Scientist: The target is a restriction endonuclease from Streptomyces lonarensis: MSPTAFEEACAELLVRDGFLDVRRVGGSGDLAADVLARDGEGRRVVVQCKRYLSPVGSGHLQRFNGTAVPEHGADLAVMVGLSGFTAPARAFAARHGIALVGDEELARWAVGTPLRAVLARPPDGGG

The starting minibinder is: MRRRFSAKEQRRRVRLARLFFKEVFLGGGEEIPRAERREMWRGFFPPEISDEEFERRAARYERIIAAR

Predicted structure:
Amino acid sequence: MSPTAFEEACAELLVRDGFLDVRRVGGSGDLAADVLARDGEGRRVVVQCKRYLSPVGSGHLQRFNGTAVPEHGADLAVMVGLSGFTAPARAFAARHGIALVGDEELARWAVGTPLRAVLARPPDGGG
Amino acid sequence: MRRRFSAKEQRRRVRLARLFFKEVFLGGGEEIPRAERREMWRGFFPPEISDEEFERRAARYERIIAAR
Repeated sequence: MSPTAFEEACAELLVRDGFLDVRRVGGSGDLAADVLARDGEGRRVVVQCKRYLSPVGSGHLQRFNGTAVPEHGADLAVMVGLSGFTAPARAFAARHGIALVGDEELARWAVGTPLRAVLARPPDGGG
Repeated sequence: MRRRFSAKEQRRRVRLARLFFKEVFLGGGEEIPRAERREMWRGFFPPEISDEEFERRAARYERIIAAR
């Protein structure tokens, strides 16, 4: 399975939700961004997608935190984790203002809930 | 912007989507019936695309599933 298919799906969902200037930068690797977009107020959205079988750990969040603003000018930094995030990763993201789309959030997003609404609702504590 | 589904039905749709993303992007099991996968695709794309465009886009993801 090509990792670009997952990045493409995330870009598709951003376009569905009315984000502007959505483009994939996948294959560029070392700057930790896969999709760039702008919201309706011109704010920059920077998305990194992790297509891992297991939950994303805090190390990936630490690296993304170091690039999203300085390299890409992110006003909103989002990490999408296909299999979710570990508790330390969620704690790190909360401390540093990184929005997380784990497996539950991604499912809500995919069936029609706009990204802003997905991020406004905390994840199910039990799941 | 209006929600069309009960809270119970929306939870069911979300549960199916969780299984689906793993199936499509990680090569998981074949547990999701085609009719339910098709229903999920309807929420995935912008509602204003034509039925022809919807079928074309959904078929691309179905080919990814078939090729795994």

Colleague: None of these binders has been made or assayed; their structures and binding outcomes are all predictions.

Scientist: What do the binder changes W41F and I49L do?

Colleague: Predicted affinity is higher, so this becomes the working design. Neither position 41 in helix 2 nor position 49 in a loop steadily touches the target, before or after. Elsewhere, binder Phe21 gains contact with target Phe6, and target Glu12 trades a salt bridge with binder Arg57 for a hydrogen bond with binder Tyr61. The benefit seems indirect.

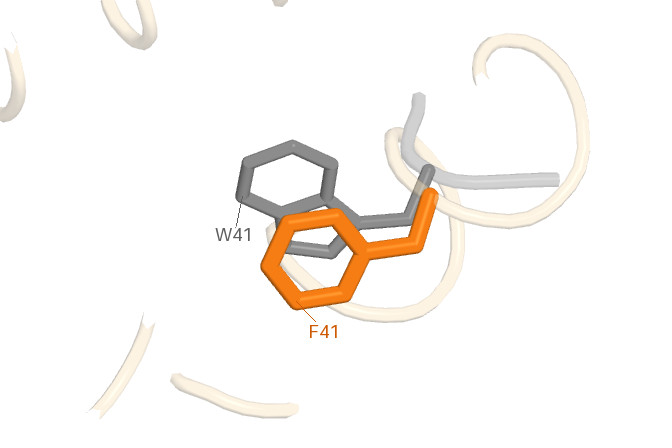
The W41F site, with the old side chain gray and the new one orange; target residues, blue in close-ups, are too distant to appear. The close-ups each come from a single predicted structure, whose polar contacts are dashed; the text follows the consensus of the predictions, so the two can differ.

Scientist: What about F44Y, in helix 2?

Colleague: Predicted affinity is about level, and Phe44 stays. Both rings lie against target Ala9, Leu13 and Ala110. Tyrosine adds a hydrogen bond to the backbone of Ala9, with no evident net benefit.

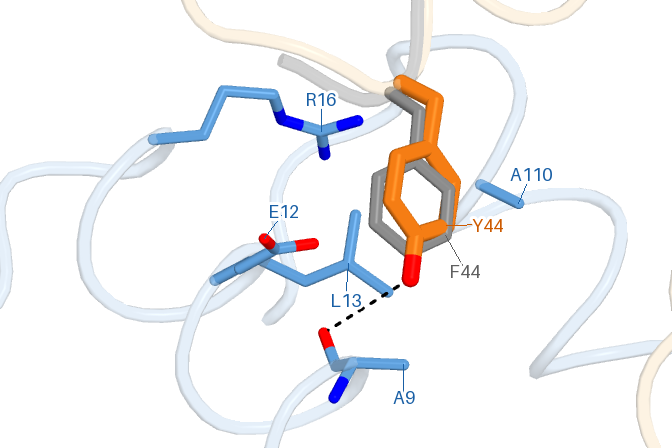
F44Y among target Ala9, Glu12, Leu13, Arg16 and Ala110.

Scientist: And F21L with R42K?

Colleague: The modelled interface improves, and both carry forward. In helix 1, binder Phe21 touches target Phe6, Leu82, Leu106 and Ala110, while leucine keeps only Leu106 and Ala110. Binder position 42 has no lasting contact either way. Leucine may fit this hydrophobic patch more comfortably, but the changes cannot be credited separately.

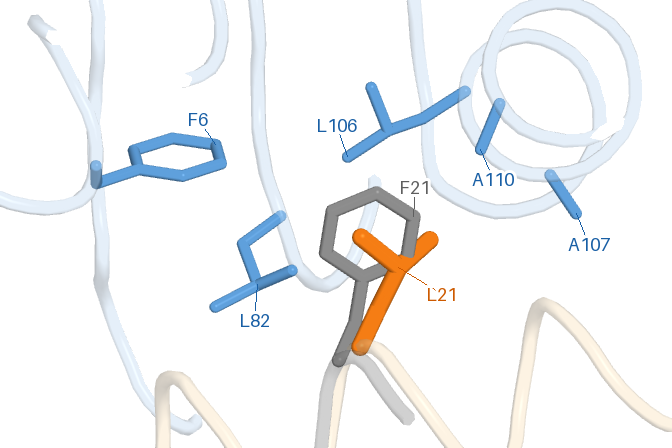
F21L beside target Phe6, Leu82, Leu106, Ala107 and Ala110.

Scientist: How does a design with R13F and P46Y fare?

Colleague: Predicted affinity is far lower. In the working design, binder Arg13 hydrogen-bonds to the backbone of target Val111, and the binder's loop residue Pro46 rests against target Arg16. The variant cannot be placed reliably on the target. Phenylalanine's side chain cannot donate that hydrogen bond, and tyrosine may reshape the loop, so either could be responsible.

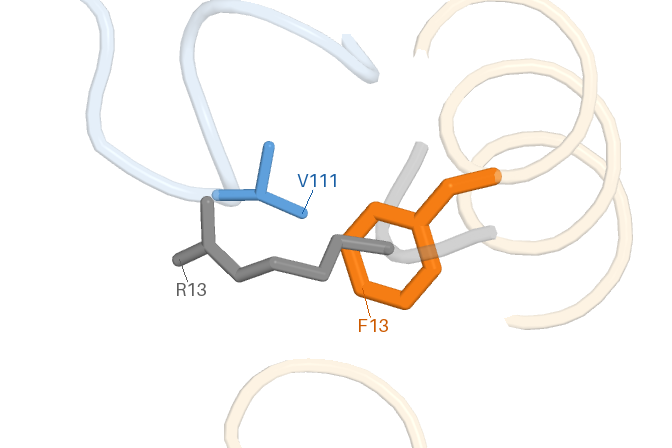
R13F next to target Val111.

Scientist: What happens with L21G alone?

Colleague: The modelled interface deteriorates sharply, leaving no dependable bound arrangement. Glycine has no side chain to cover target Leu106 and Ala110 as leucine does, and it tends to destabilize helices. Both effects probably count.

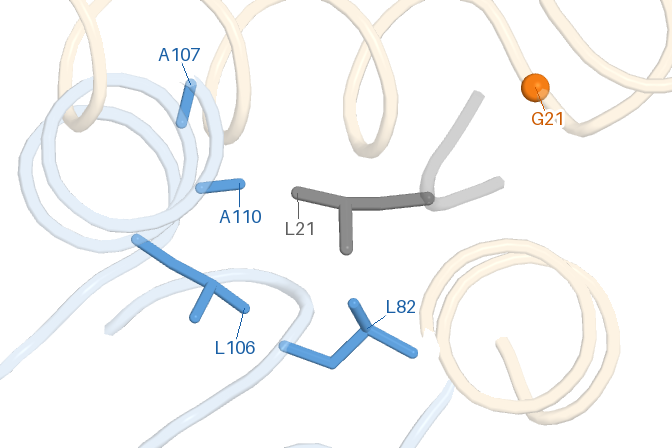
L21G overlaid on the working design's pose, near target Leu82, Leu106, Ala107 and Ala110.

Scientist: And R18F together with F25K?

Colleague: That gives much lower predicted affinity. Binder Arg18 normally forms a salt bridge with target Asp103, while binder Phe25 nestles against target Ala5, Phe6, Ala9 and Arg51. The variant's placement is uncertain, but removing a charge pair and bringing lysine toward a largely nonpolar patch beside an arginine both look costly.

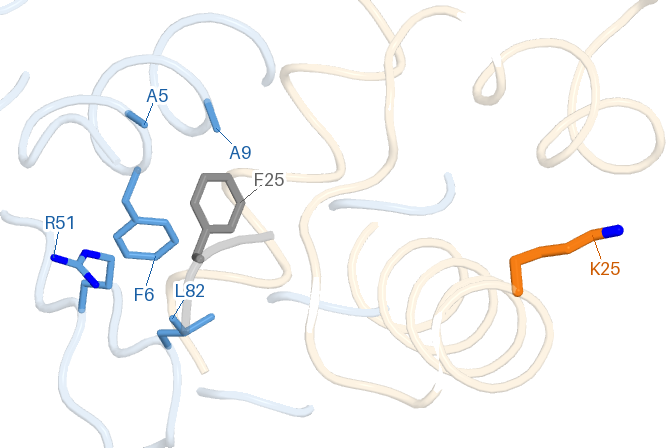
F25K superimposed on the working design's pose, with target Ala5, Phe6, Ala9, Arg51 and Leu82.

Scientist: What about F20M and E23A, both in helix 1?

Colleague: Predicted affinity is higher, and both join the working design. Neither the old nor the new residues make steady target contact. Elsewhere, target Glu12 gains packing from binder Phe44 and regains its salt bridge with binder Arg57. Methionine and alanine both suit helices, which may help, but the contacts do not establish a cause.

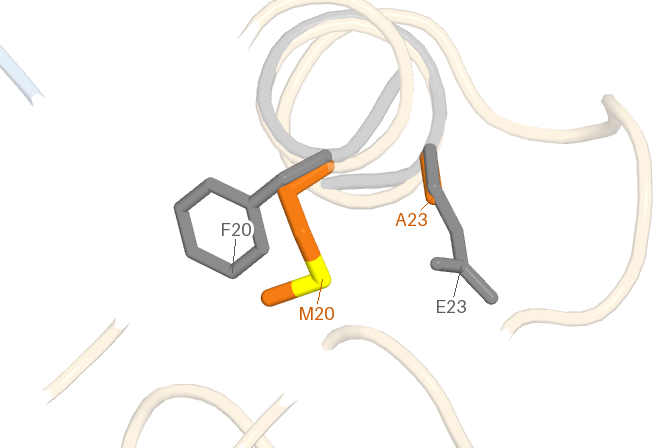
F20M and E23A, with no target residue near enough to draw.

Scientist: What comes of pairing R11E with P46W?

Colleague: The modelled interface deteriorates greatly. Binder Arg11 has no steady partner, whereas glutamate there pairs with target Arg108 but also approaches the like-charged Glu104. Tryptophan loses proline's contact with target Arg16. The binder shifts, and its Arg13 loses the hydrogen bond to target Val111. The new salt bridge apparently cannot offset all this.

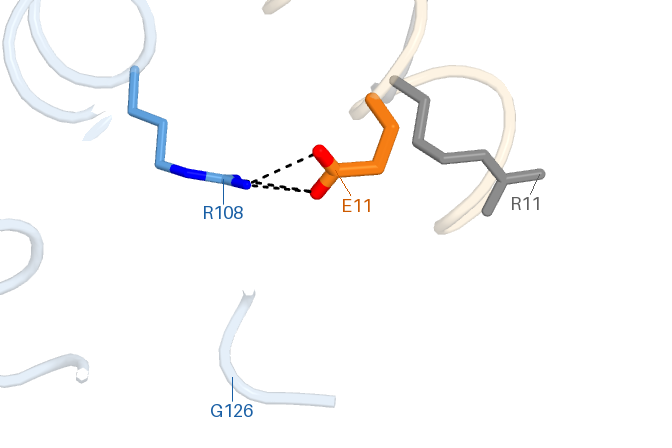
R11E with target Arg108 and Gly126.

Scientist: And M40L, in helix 2?

Colleague: This design has higher predicted affinity, so Leu40 is kept. Methionine only grazes target Ala110, and leucine brushes both Ala110 and Val111. A less flexible hydrophobic side chain may suit this nonpolar edge, though such faint contacts explain little.

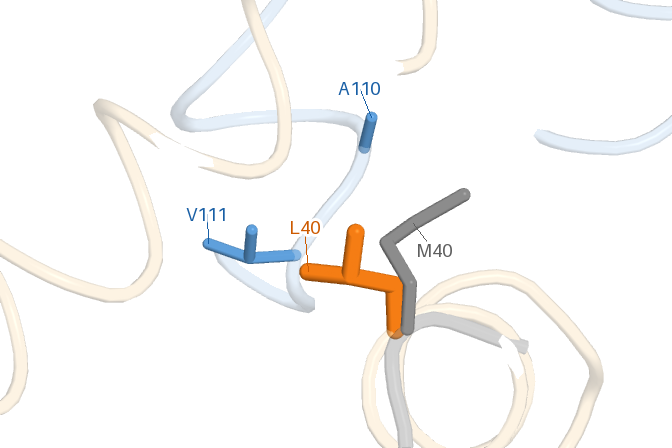
M40L beside target Ala110 and Val111.

Scientist: What does Y61P do in helix 3?

Colleague: Predicted affinity is much lower. Tyrosine's hydrogen bond to target Glu12 disappears, and proline touches target Met1 instead. The binder moves, and its Phe44 loses target Ala9 and Glu12. Proline lacks the backbone hydrogen a helix needs, so a distorted helix is a plausible cause.

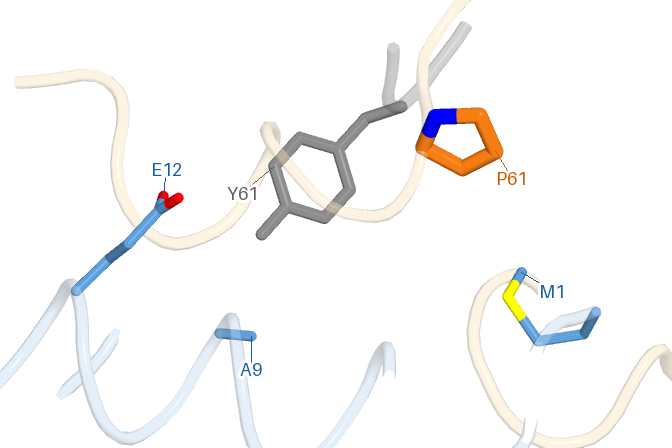
Y61P near target Met1, Ala9 and Glu12.

Scientist: How about L21F with F45K?

Colleague: The modelled interface deteriorates markedly. Binder Phe21 reaches target Phe6 and Leu82 again, but lysine at loop position 45 loses phenylalanine's contact with target Glu12. The binder shifts, giving up hydrogen bonds to target Val111 and Arg16. Earlier designs accommodate Phe21, which casts suspicion on F45K without isolating it.

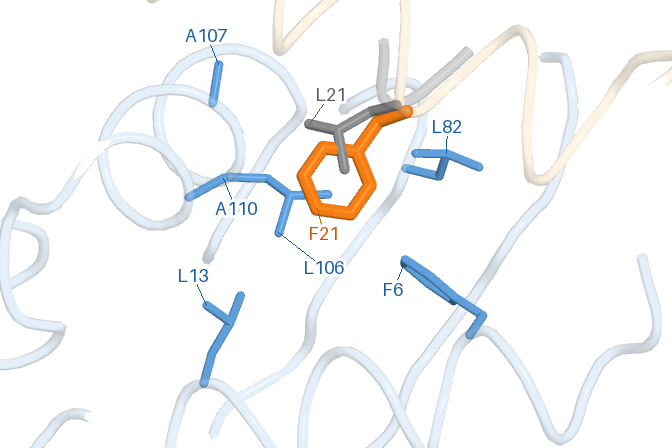
L21F among target Phe6, Leu13, Leu82, Leu106, Ala107 and Ala110.

Scientist: And R13Y combined with R18M?

Colleague: Predicted affinity is far lower, and no trustworthy binding geometry emerges. In the working design, binder Arg13 bonds to the backbone of target Val111, and binder Arg18 now pairs with target Asp103 and Glu104. Neutral methionine cannot form those salt bridges. The arginines probably matter, though their separate shares are unknown.

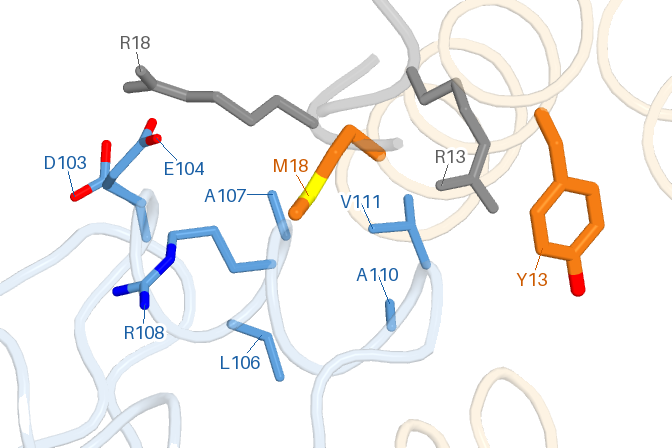
R13Y and R18M overlaid on the working design's pose, facing target residues including Asp103, Glu104, Ala107 and Val111.

Scientist: What is the effect of E9Q?

Colleague: The modelled interface is essentially unchanged, and the binder keeps Glu9. Neither side chain steadily reaches the target from this part of helix 1, so its charge seems unimportant.

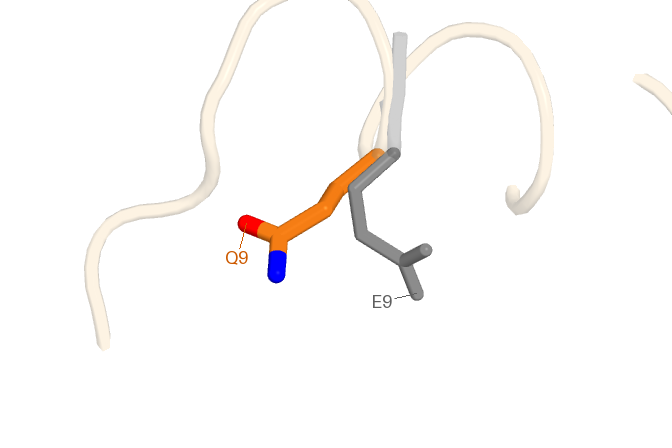
E9Q, with no target residue within drawing range.

Scientist: And A17Q, further along that helix?

Colleague: It leaves predicted affinity much lower. Binder Ala17 sits against target Ala107, while the glutamine variant finds no convincing placement. Facing alanines let helices approach closely, so a longer polar side chain probably has no room.

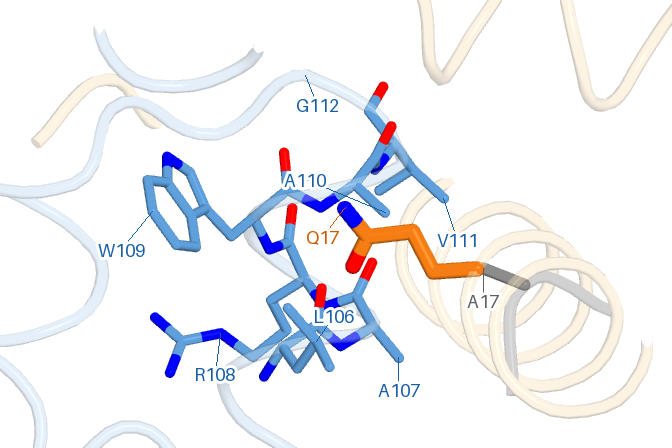
A17Q laid onto the working design's pose, against target Leu106 through Gly112.

Scientist: What happens with F25A?

Colleague: The modelled interface deteriorates severely. Alanine keeps the backbone hydrogen bond to target Arg51 and touches target Phe6 and Leu82, but loses the packing against Ala5, Ala9 and Arg51. This suggests that the ring's broad surface is needed even when the hydrogen bond survives.

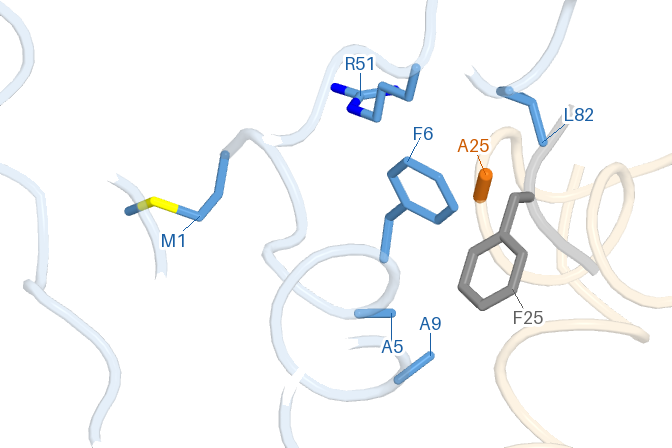
F25A with target Met1, Ala5, Phe6, Ala9, Arg51 and Leu82.

Scientist: What about G43A, in helix 2?

Colleague: Predicted affinity hardly moves, so Gly43 remains. Alanine preserves the backbone hydrogen bond to target Arg16 and adds contact with target Val111, but binder Phe44 loses its backbone bond to target Ala110. Gain and loss may cancel.

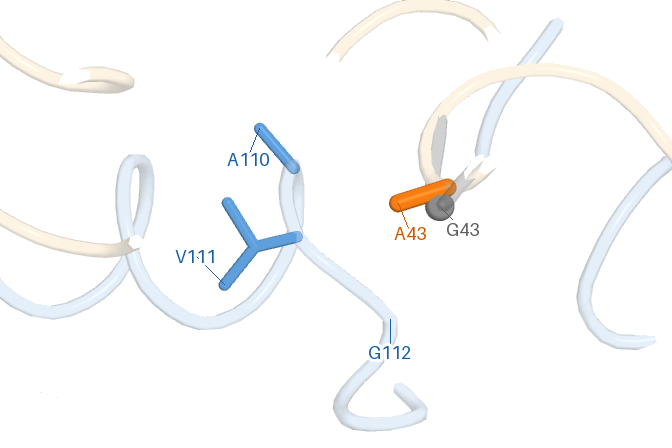
G43A beside target Ala110, Val111 and Gly112.

Scientist: And L21M with L40V?

Colleague: Predicted affinity is about the same, and neither is adopted. Binder Met21 retains contact with target Leu106 but not Ala107, while binder Val40 skims target Ala110 and no longer Val111. These modest hydrophobic swaps appear tolerated together.

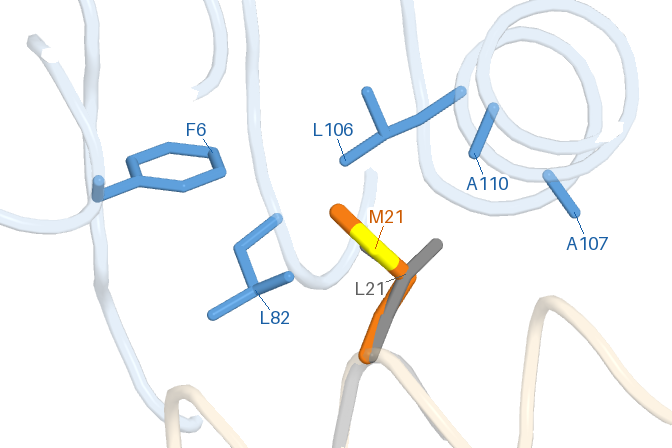
L21M near target Phe6, Leu82, Leu106, Ala107 and Ala110.

Scientist: Which design is best overall?

Colleague: The working design carrying F20M, F21L, E23A, M40L, W41F, R42K and I49L. Its predicted affinity is far higher than the starting binder's, and its interface is modelled with confidence. Its sequence is: MRRRFSAKEQRRRVRLARLMLKAVFLGGGEEIPRAERRELFKGFFPPELSDEEFERRAARYERIIAAR

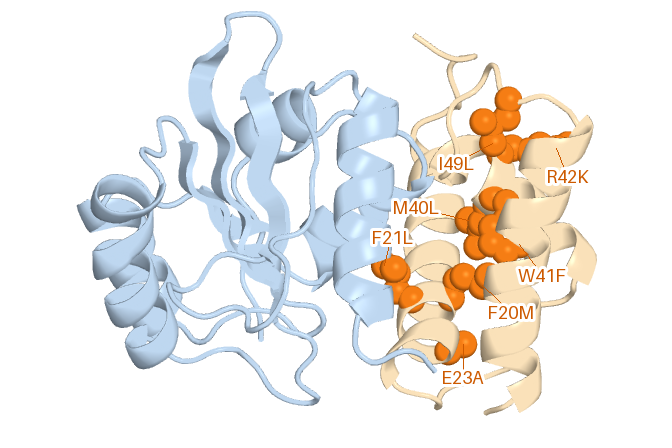
The whole final complex, target pale blue and binder pale orange, with side chains that differ from the start as orange spheres.

Scientist: So what does this target want from a binder?

Colleague: The predictions favor well-sized nonpolar side chains along binder helix 1: small Ala17 against target Ala107, medium-sized Leu21 against target Leu106, and aromatic Phe25 across target Ala5, Phe6, Ala9 and Arg51. They also favor binder Arg13 for the backbone of target Val111, and binder Arg18 for target Asp103 and Glu104, though that evidence comes from paired changes.

The binder's Gly43, Phe44, Phe45 and Pro46 cover the target helix bearing Ala9, Glu12, Leu13 and Arg16, while binder Arg57 and Tyr61 give Glu12 polar partners. The predicted gains come mostly from changes at the rim or away from direct contact, such as leucine at binder position 40.

In the binder, the predictions argue against a long side chain at 17, glycine at 21, losing the ring at 25 and proline at 61. More tentatively, they disfavor replacing Arg13 or Arg18, lysine at 45 and bulky aromatics at 46.